The target is an addiction module antidote protein of the HigA family, from Azospirillum thermophilum.

Target sequence: MIGPNPPVHPGEILREEFLVPLNLTAYAVARDCHVPRTRIERLSRCEGPVTADTALRLGRYFGTGPEFWMNLQSLYDLAMAAQAATDIGAIAPRAA

Starting nanobody, numbered sequentially along the chain: QVQLQESGGGLVQAGGSLRLSCAASGSFSSDGKMGWYRQAPGKLRELVAAIYTQELIFYADSVKGRFTISRDNAKNTVYLQMNSLKAEDTAVYYCNARDKKGGDSYQYWGQGTQVTVSS

Predicted starting complex, target first:
């Protein structure tokens, strides 16, 4: 299984590990990250991906580094793709 | 009703190690998140490490490679192994737990344990 089951959207991590525990609003984060408020609001509602630009800004702001956010997005994308695909298991590994 | 009890803090020399523990009492779900935050005097609280499952663990950049979070689900206890401690790690460390029940999210905080790193 790739990633958590069920998959965890990066927006859930933003909300549940940063906004709620640190008593931050999406508005405050957006202001301090120099982005439109809706970018952080939509992300916190799991509406759309973390882009590289957002990852750089959140990584700097929260001290996680940008790879933290990009890795979360990658795991989510892989998990969603794995759930949607039905024929991955039919692929024989080349060295098997 | 969930209560969190931290232990393991103290005074240690730079380069040393400490292991923090946090036990959750009550009906805390083993599927819930547990983690550690810290706050130094005059500074904002920050995430140190969090564990959802063995496959989903997060660390702040400042502690990567030095700190390891782990969890004993049978005891509902989270641990933070802190190695190669630096003066900058001096802070009160707070255990945090989040539990989701019926679509609602519940957060719990410990009282905090002091970690002091001397040079």
């Amino acid at each position: 299984m790739i990633g958590p089951n069920p998959p965890v959207h990066p927006g859930e991590i933003l909300r549940e590990e940063f906004l709620v525990p640190l008593n931050l609003t999406a508005y405050a984060v957006a202001r301090d990250c120099h982005v439109p408020r809706t970018r952080i609001e939509r992300l916190s509602r799991c509406e759309g991906p973390v882009t590289a630009d957002t990852a750089l800004r959140l990584g700097r702001y929260f001290g996680t580094g940008p790879e933290f956010w990009m890795n979360l997005q990658s795991l989510y994308d892989l998990a969603m793709a794995a759930q949607a695909a039905t024929d991955i298991g039919a692929i024989a590994p080349r060295a098997a | 009703q969930v209560q969190l009890q931290e232990s393991g803090g103290g005074l240690v020399q730079a380069g040393g190690s400490l292991r923090l523990s946090c036990a959750a009492s009550g009906s805390f779900s083993s599927d819930g998140k547990m983690g550690w935050y810290r706050q130094a005097p005059g500074k904002l609280r920050e995430l140190v490490a969090a564990i959802y499952t063995q496959e989903l663990i997060f660390y702040a950049d400042s502690v990567k490679g030095r700190f390891t979070i782990s969890r004993d689900n049978a005891k509902n206890t989270v641990y933070l192994q802190m190695n190669s401690l630096k003066a900058e790690d001096t802070a009160v460390y707070y255990c945090n737990a989040r539990d989701k029940k019926g679509g609602d999210s519940y957060q719990y905080w410990g009282q905090g344990t002091q970690v002091t790193v001397s040079s």

The structures and outcomes here are computed, so a prediction rather than an assay decides how each variant fares.

## Variant 1: R98N

The binder's Arg98, in CDR3, forms salt bridges with the target's Glu12 and Glu16. R98N leaves the nanobody an equally good binder in the prediction, so the starting design remains the incumbent, the best so far. Asn98 gives up the salt bridges but hydrogen-bonds to Glu16, which suggests that a neutral polar group can serve here.

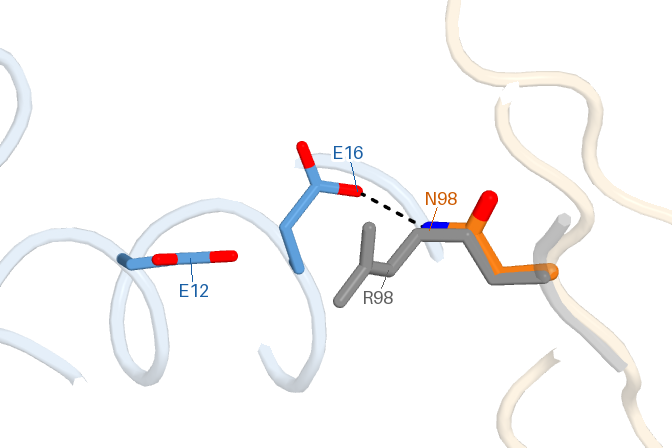
R98N beside the target's Glu12 and Glu16, with the old side chain gray, the new one orange and target residues blue. These views use one predicted model apiece and draw its polar contacts as dashes; the text follows the consensus of the predictions, so the two can differ.

## Variant 2: A50N+L56D

In CDR2, Ala50 grazes the target's Glu17 and Leu56 rests against its Val8. As far as predicted binding goes, A50N+L56D is severely detrimental. No reliable pose emerges. A carboxylate beside a nonpolar surface could be costly, as could crowding at position 50, but the two cannot be separated.

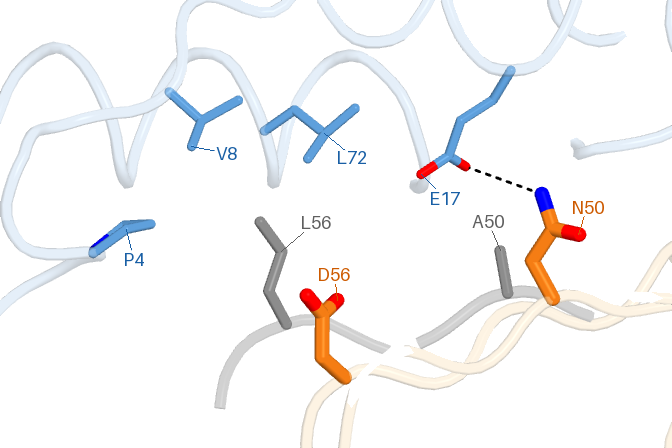
A50N+L56D with the target's Pro4, Val8, Glu17 and Leu72.

## Variant 3: L56H

Leu56, the binder's contact with target Val8, now changes alone. Against the incumbent, the L56H variant is predicted to bind more weakly. His56 only brushes the target's Leu75, and the binder's Asp61 loses its hydrogen bond to the backbone of target Gly65. A polar ring is probably a poor match for this greasy patch.

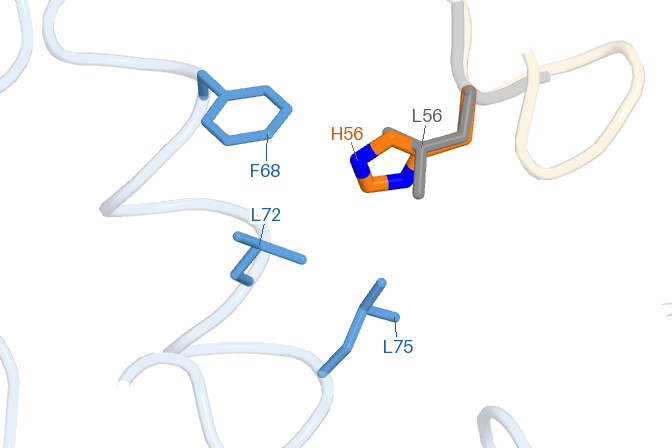
L56H near the target's Phe68, Leu72 and Leu75, with the old binder laid onto the new pose.

## Variant 4: K33L+R98L

Lys33, in CDR1, pairs with the target's Glu17, as Arg98 does with Glu12 and Glu16. K33L+R98L leaves the nanobody a weaker predicted binder. The leucines still touch Glu17 and Glu16, but the salt bridges are gone and the pose shifts. CDR2 gains contacts, while the framework's Tyr37 and Asp61 lose some. The likely cost is covering carboxylates with side chains that offer neither charge nor hydrogen bonds, though each edit's share is unknown.

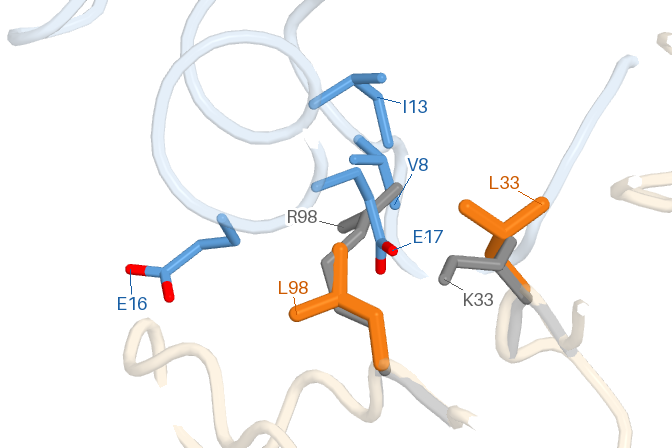
K33L+R98L with the target's Val8, Ile13, Glu16 and Glu17, the old binder laid onto the new pose.

## Variant 5: Y52T

Tyr52, in CDR2, lies against the target's Ile13 and Glu17 and hydrogen-bonds to the latter. For modelled binding, Y52T is detrimental. The complex has no dependable pose to inspect, but threonine is presumably too short to replace the ring, even though it keeps a hydroxyl.

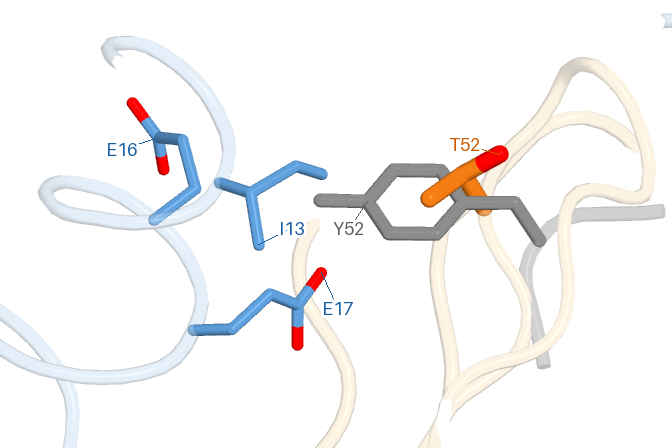
Y52T beside the target's Ile13, Glu16 and Glu17.

## Variant 6: K33R

Here the edit falls only on Lys33, the salt-bridge partner of target Glu17. The K33R variant and the incumbent are predicted to bind about the same, and lysine stays. Arg33 reproduces both the packing and the salt bridge, so either long cation seems to suit this spot.

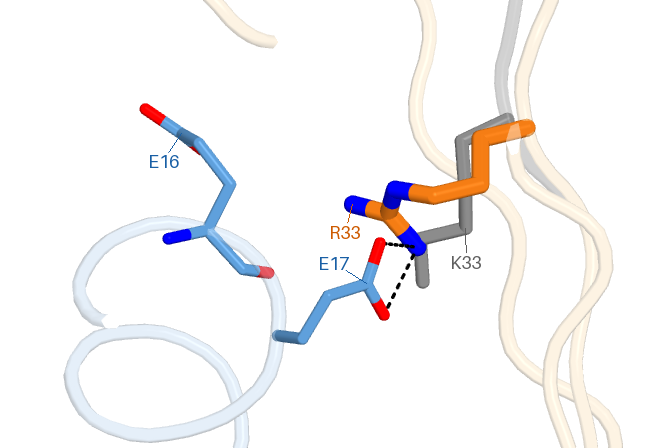
K33R next to the target's Glu16 and Glu17.

## Variant 7: Q107H

Gln107, in CDR3, leans on the target's Val20. Q107H makes the nanobody a stronger predicted binder and becomes the incumbent. His107 keeps Val20, adds contact with the target's Pro21 and Glu16, and hydrogen-bonds to that glutamate. Imidazole plausibly suits this boundary because it offers a flat face to the nonpolar residues and a donor to the acid.

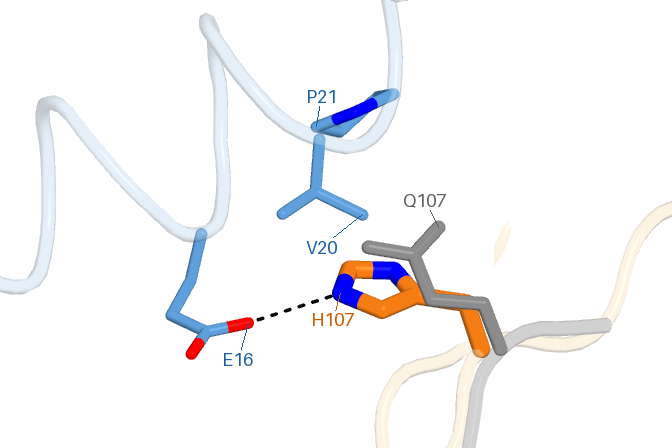
Q107H with the target's Glu16, Val20 and Pro21.

## Variant 8: L56F+S105N

In the new incumbent, Leu56 sits against the target's Pro4 and Leu72, and Ser105 in CDR3 only skims its Glu16. As far as computed binding goes, L56F+S105N is beneficial, and both edits are carried forward. Phe56 keeps the leucine's partners and extends to target Leu75, while Asn105 lies against Glu16 and hydrogen-bonds to it. Either the broader nonpolar surface or the longer polar reach could account for the gain.

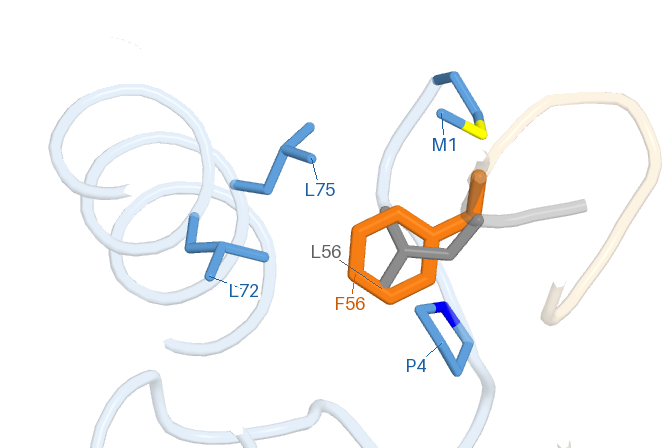
L56F, one edit of the pair, with the target's Met1, Pro4, Leu72 and Leu75.

## Variant 9: F58S

Phe58, in CDR2, touches the target's Ile13 and Phe68. Compared with the incumbent, the F58S variant is expected to bind more weakly. Ser58 still meets Phe68 but no longer reaches Ile13, and it probably leaves bare much of the hydrophobic surface that the ring covered.

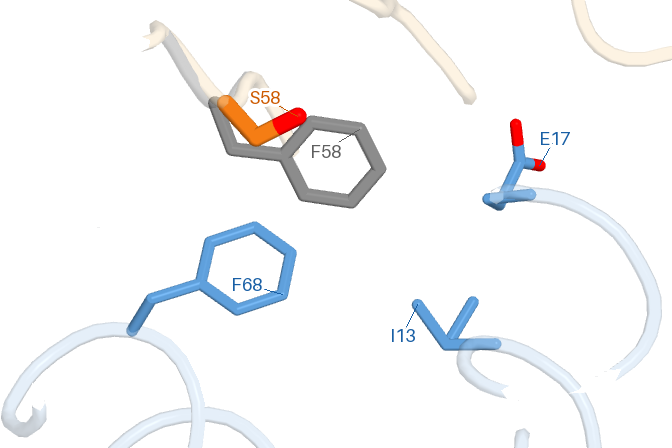
F58S near the target's Ile13, Glu17 and Phe68.

## Variant 10: Y52F+H107M

Tyr52 hydrogen-bonds to the target's Glu17 and touches Ile13, while His107 hydrogen-bonds to its Glu16 and touches Val20 and Pro21. Y52F+H107M leaves the nanobody a weaker binder in the prediction. Phe52 gains target Phe68, and the neighboring Phe58 trades Ile13 for Thr64. Met107 holds Val20 and Pro21 but lets go of Glu16. Each edit removes a hydrogen bond to a glutamate, so this variant alone cannot say which matters.

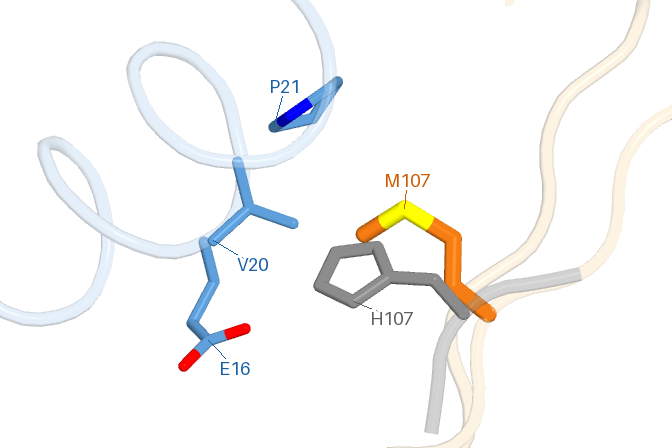
H107M, one edit of the pair, with the target's Glu16, Val20 and Pro21.

## Variant 11: F58S+R98H

Phe58 rests on the target's Ile13 and Phe68, and Arg98 now bridges its Glu12 and Glu17 while lying along Glu16. For predicted binding, F58S+R98H is strongly detrimental. Ser58 retains only Phe68, and His98 touches Glu16 without a salt bridge or hydrogen bond. The drop exceeds that of F58S alone, suggesting that the arginine matters when the CDR2 packing is weakened.

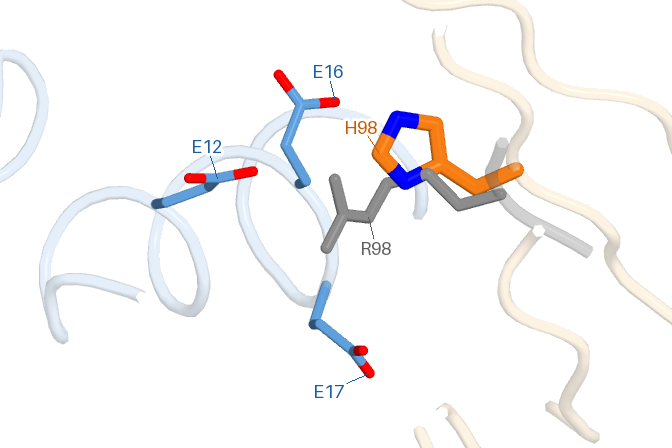
R98H, one edit of the pair, with the target's Glu12, Glu16 and Glu17.

## Variant 12: N105R

The binder's Asn105 is hydrogen-bonded to the target's Glu16. Set against the incumbent, the N105R variant is predicted to bind less tightly. Arg105 finds no stable contact, and the binder's Lys100 loses its salt bridge to target Glu12. A positive charge looks attractive near these acids, but arginine may be too long to fit where the amide does.

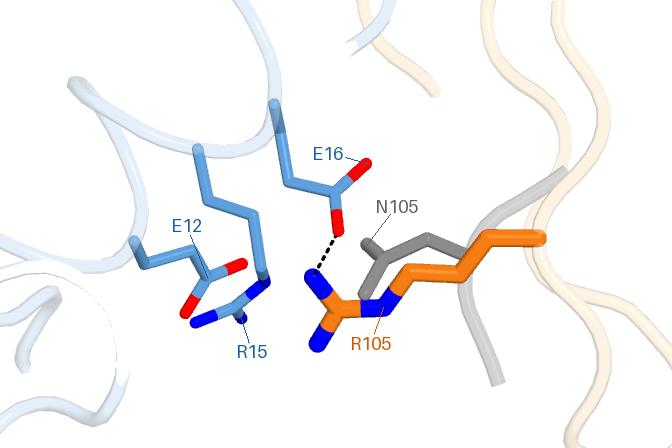
N105R near the target's Glu12, Arg15 and Glu16.

## Variant 13: T53S+R98G

Thr53, in CDR2, has no steady hold on the target, whereas Arg98 engages its Glu12, Glu16 and Glu17. T53S+R98G leaves the nanobody a weaker modelled binder. Neither new residue makes a lasting contact, and the binder's His107 slips off target Pro21. The glycine is the likelier cause, since it strips away the salt bridges and may loosen CDR3, but neither edit is tested alone.

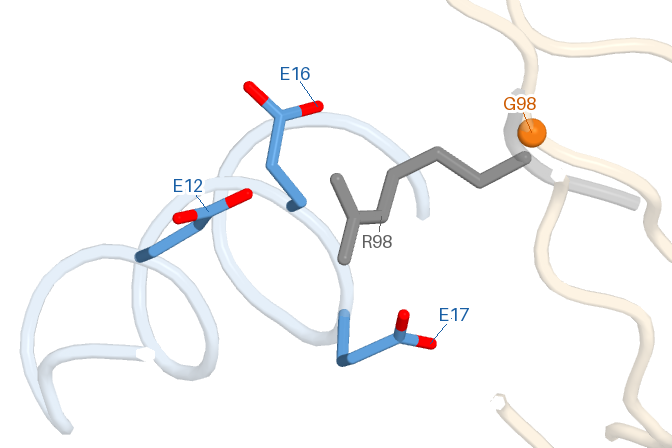
R98G, one edit of the pair, with the target's Glu12, Glu16 and Glu17.

## Variant 14: Y52F

This edit removes only the hydroxyl through which Tyr52 bonds to target Glu17. As far as predicted binding goes, Y52F is neutral, and the incumbent stands. Phe52 keeps the target's Ile13 and Glu17 and adds Phe68, while the binder's Phe58 again moves from Ile13 to Thr64. The ring therefore seems to matter more than the hydroxyl, and H107M becomes the probable cause of the loss in variant 10.

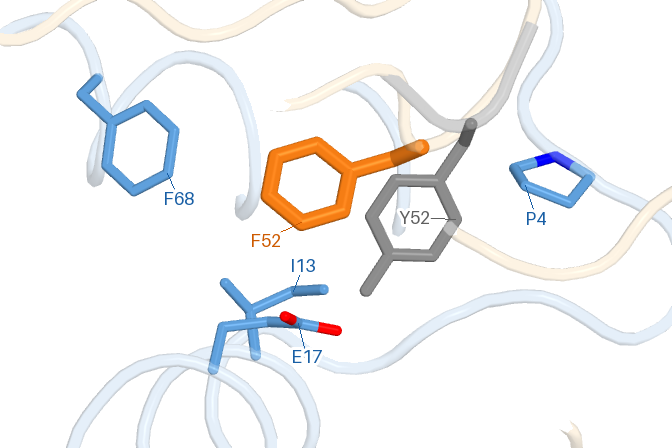
Y52F with the target's Pro4, Ile13, Glu17 and Phe68.

## Variant 15: G32A

Gly32, in CDR1, makes no consistent contact with the target. The G32A variant and the incumbent are computed to bind about equally, so glycine stays. Ala32 also remains clear of the target and seems to add nothing. The binder's Phe58 loses target Ile13, at no evident cost.

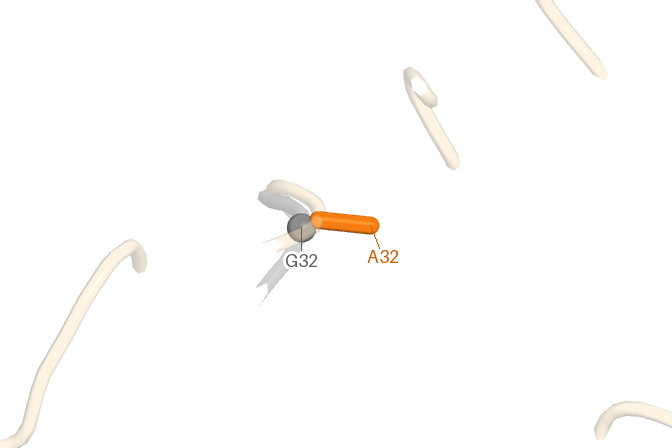
G32A, with no target residue close enough to be drawn.

## Variant 16: Y52F+T53F

Tyr52 contacts the target's Ile13 and Glu17, and its neighbor Thr53 has no regular partner. Y52F+T53F makes the nanobody a stronger predicted binder and gives a new incumbent. Phe53 spreads across the target's Pro4, Val8, Leu72 and Leu75, and Phe52 again adds Phe68. The binder's Phe56 leaves Pro4 and picks up Phe68 and Asn71, while Phe58 trades Ile13 for Thr64. Because Y52F alone is neutral, the gain probably comes from Phe53 filling a hydrophobic patch that threonine leaves unused.

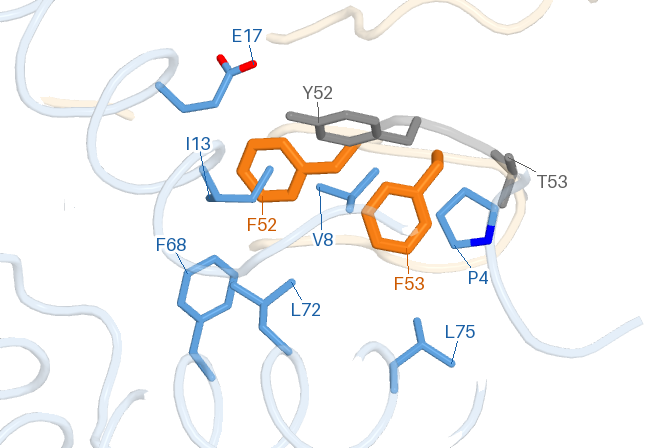
Y52F+T53F with the target's Pro4, Val8, Ile13, Glu17, Phe68, Leu72 and Leu75.

## Variant 17: F58Y

Phe58 now lies against the target's Thr64 and Phe68. For computed binding, F58Y is detrimental. Tyr58 keeps both partners, but the backbone hydrogen bond between the binder's Asp61 and the target's Gly63 disappears. The added hydroxyl may nudge the chains apart at this edge.

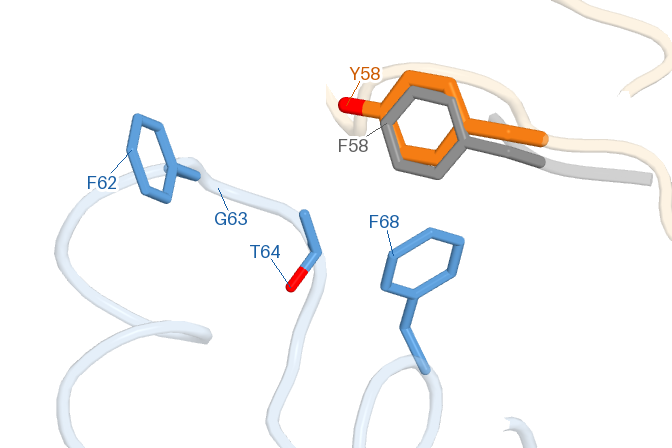
F58Y with the target's Phe62, Gly63, Thr64 and Phe68.

## Variant 18: F52G+F53Y

Phe52 covers the target's Ile13, Glu17 and Phe68, and Phe53 its Pro4, Val8, Leu72 and Leu75. Next to the incumbent, the F52G+F53Y variant is predicted to bind far more weakly. Its placement on the target is too uncertain to read contacts from. Losing the ring at 52 would fit the result with Y52T, although a hydroxyl in the nonpolar patch around 53 may also contribute.

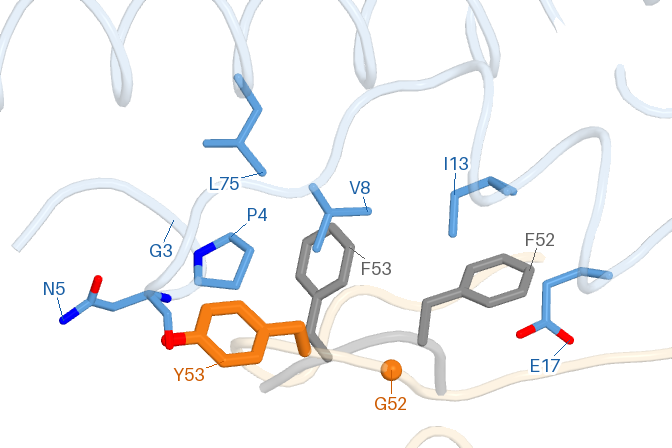
F52G+F53Y laid onto the earlier design's pose, with target residues including Pro4, Val8, Ile13, Glu17 and Leu75.

## Variant 19: R98H

Arg98 forms salt bridges with the target's Glu12 and Glu17 and also touches Glu16. R98H leaves the nanobody an equally good binder in the prediction, so arginine is retained. His98 stays against Glu16 and Glu17 and hydrogen-bonds to the latter, while the binder's His107 gains a bond to the backbone of Glu16. These bonds may offset the lost salt bridges. Unlike in variant 11, the CDR2 packing is also intact, and now includes Phe53.

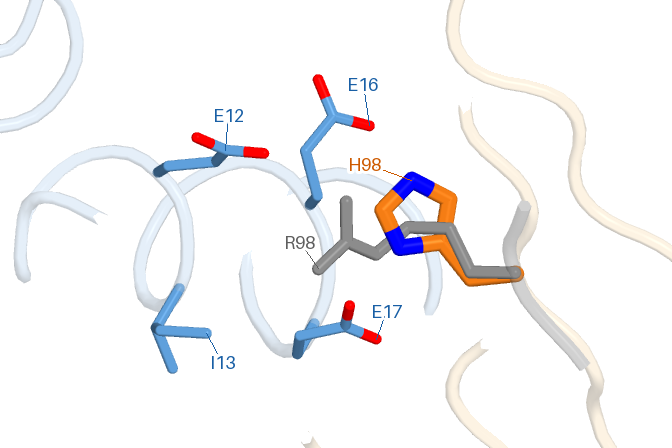
R98H with the target's Glu12, Ile13, Glu16 and Glu17.

## The resulting design

The best design is variant 16, which carries Y52F+T53F+L56F+S105N+Q107H. It is predicted to bind far better than the start, and its modelled interface is of moderate confidence.

Final sequence: QVQLQESGGGLVQAGGSLRLSCAASGSFSSDGKMGWYRQAPGKLRELVAAIFFQEFIFYADSVKGRFTISRDNAKNTVYLQMNSLKAEDTAVYYCNARDKKGGDNYHYWGQGTQVTVSS

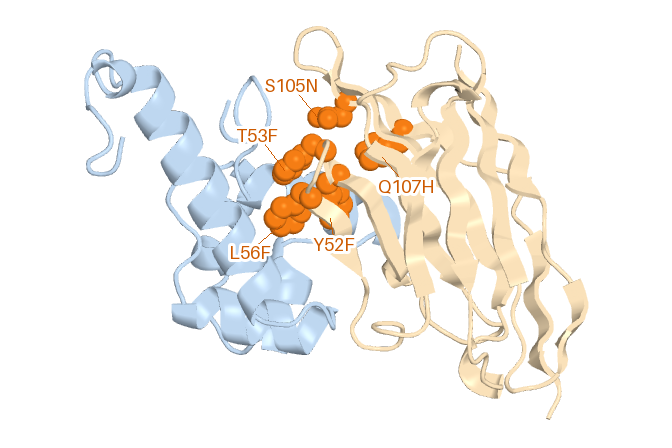
The whole final complex, with the target pale blue, the binder pale orange and the side chains that differ from the start as orange spheres.

## What this target wants

The predictions favor a hydrophobic, aromatic CDR2. Phenylalanines at binder positions 52, 53, 56 and 58 cover the target's Pro4, Val8, Ile13, Phe68, Leu72 and Leu75. Position 52 accepts tyrosine as well, whereas 58 prefers phenylalanine.

Along the target's acidic stretch of Glu12, Glu16 and Glu17, they favor well-placed cations and hydrogen-bond donors. Lysine or arginine suits binder position 33, and Lys100 pairs with Glu12. Arginine suits 98, where asparagine or histidine can substitute if the rest of the interface is intact. Asn105 and His107 both bond to Glu16.

The unedited framework completes the interface. Tyr37 bonds to the backbone of target Glu17 and, with Arg45, Leu47 and Trp109, covers the target's Phe18, Pro21 and Leu22. The binder's Asp61 pairs backbone to backbone with target Gly63.

The predictions argue against small residues at 52 or 58, polar ones at 56, a hydroxyl on the ring at 58, and arginine at 105. They also disfavor stripping the polar side chains from 33, 98 and 107, though that evidence comes from paired edits.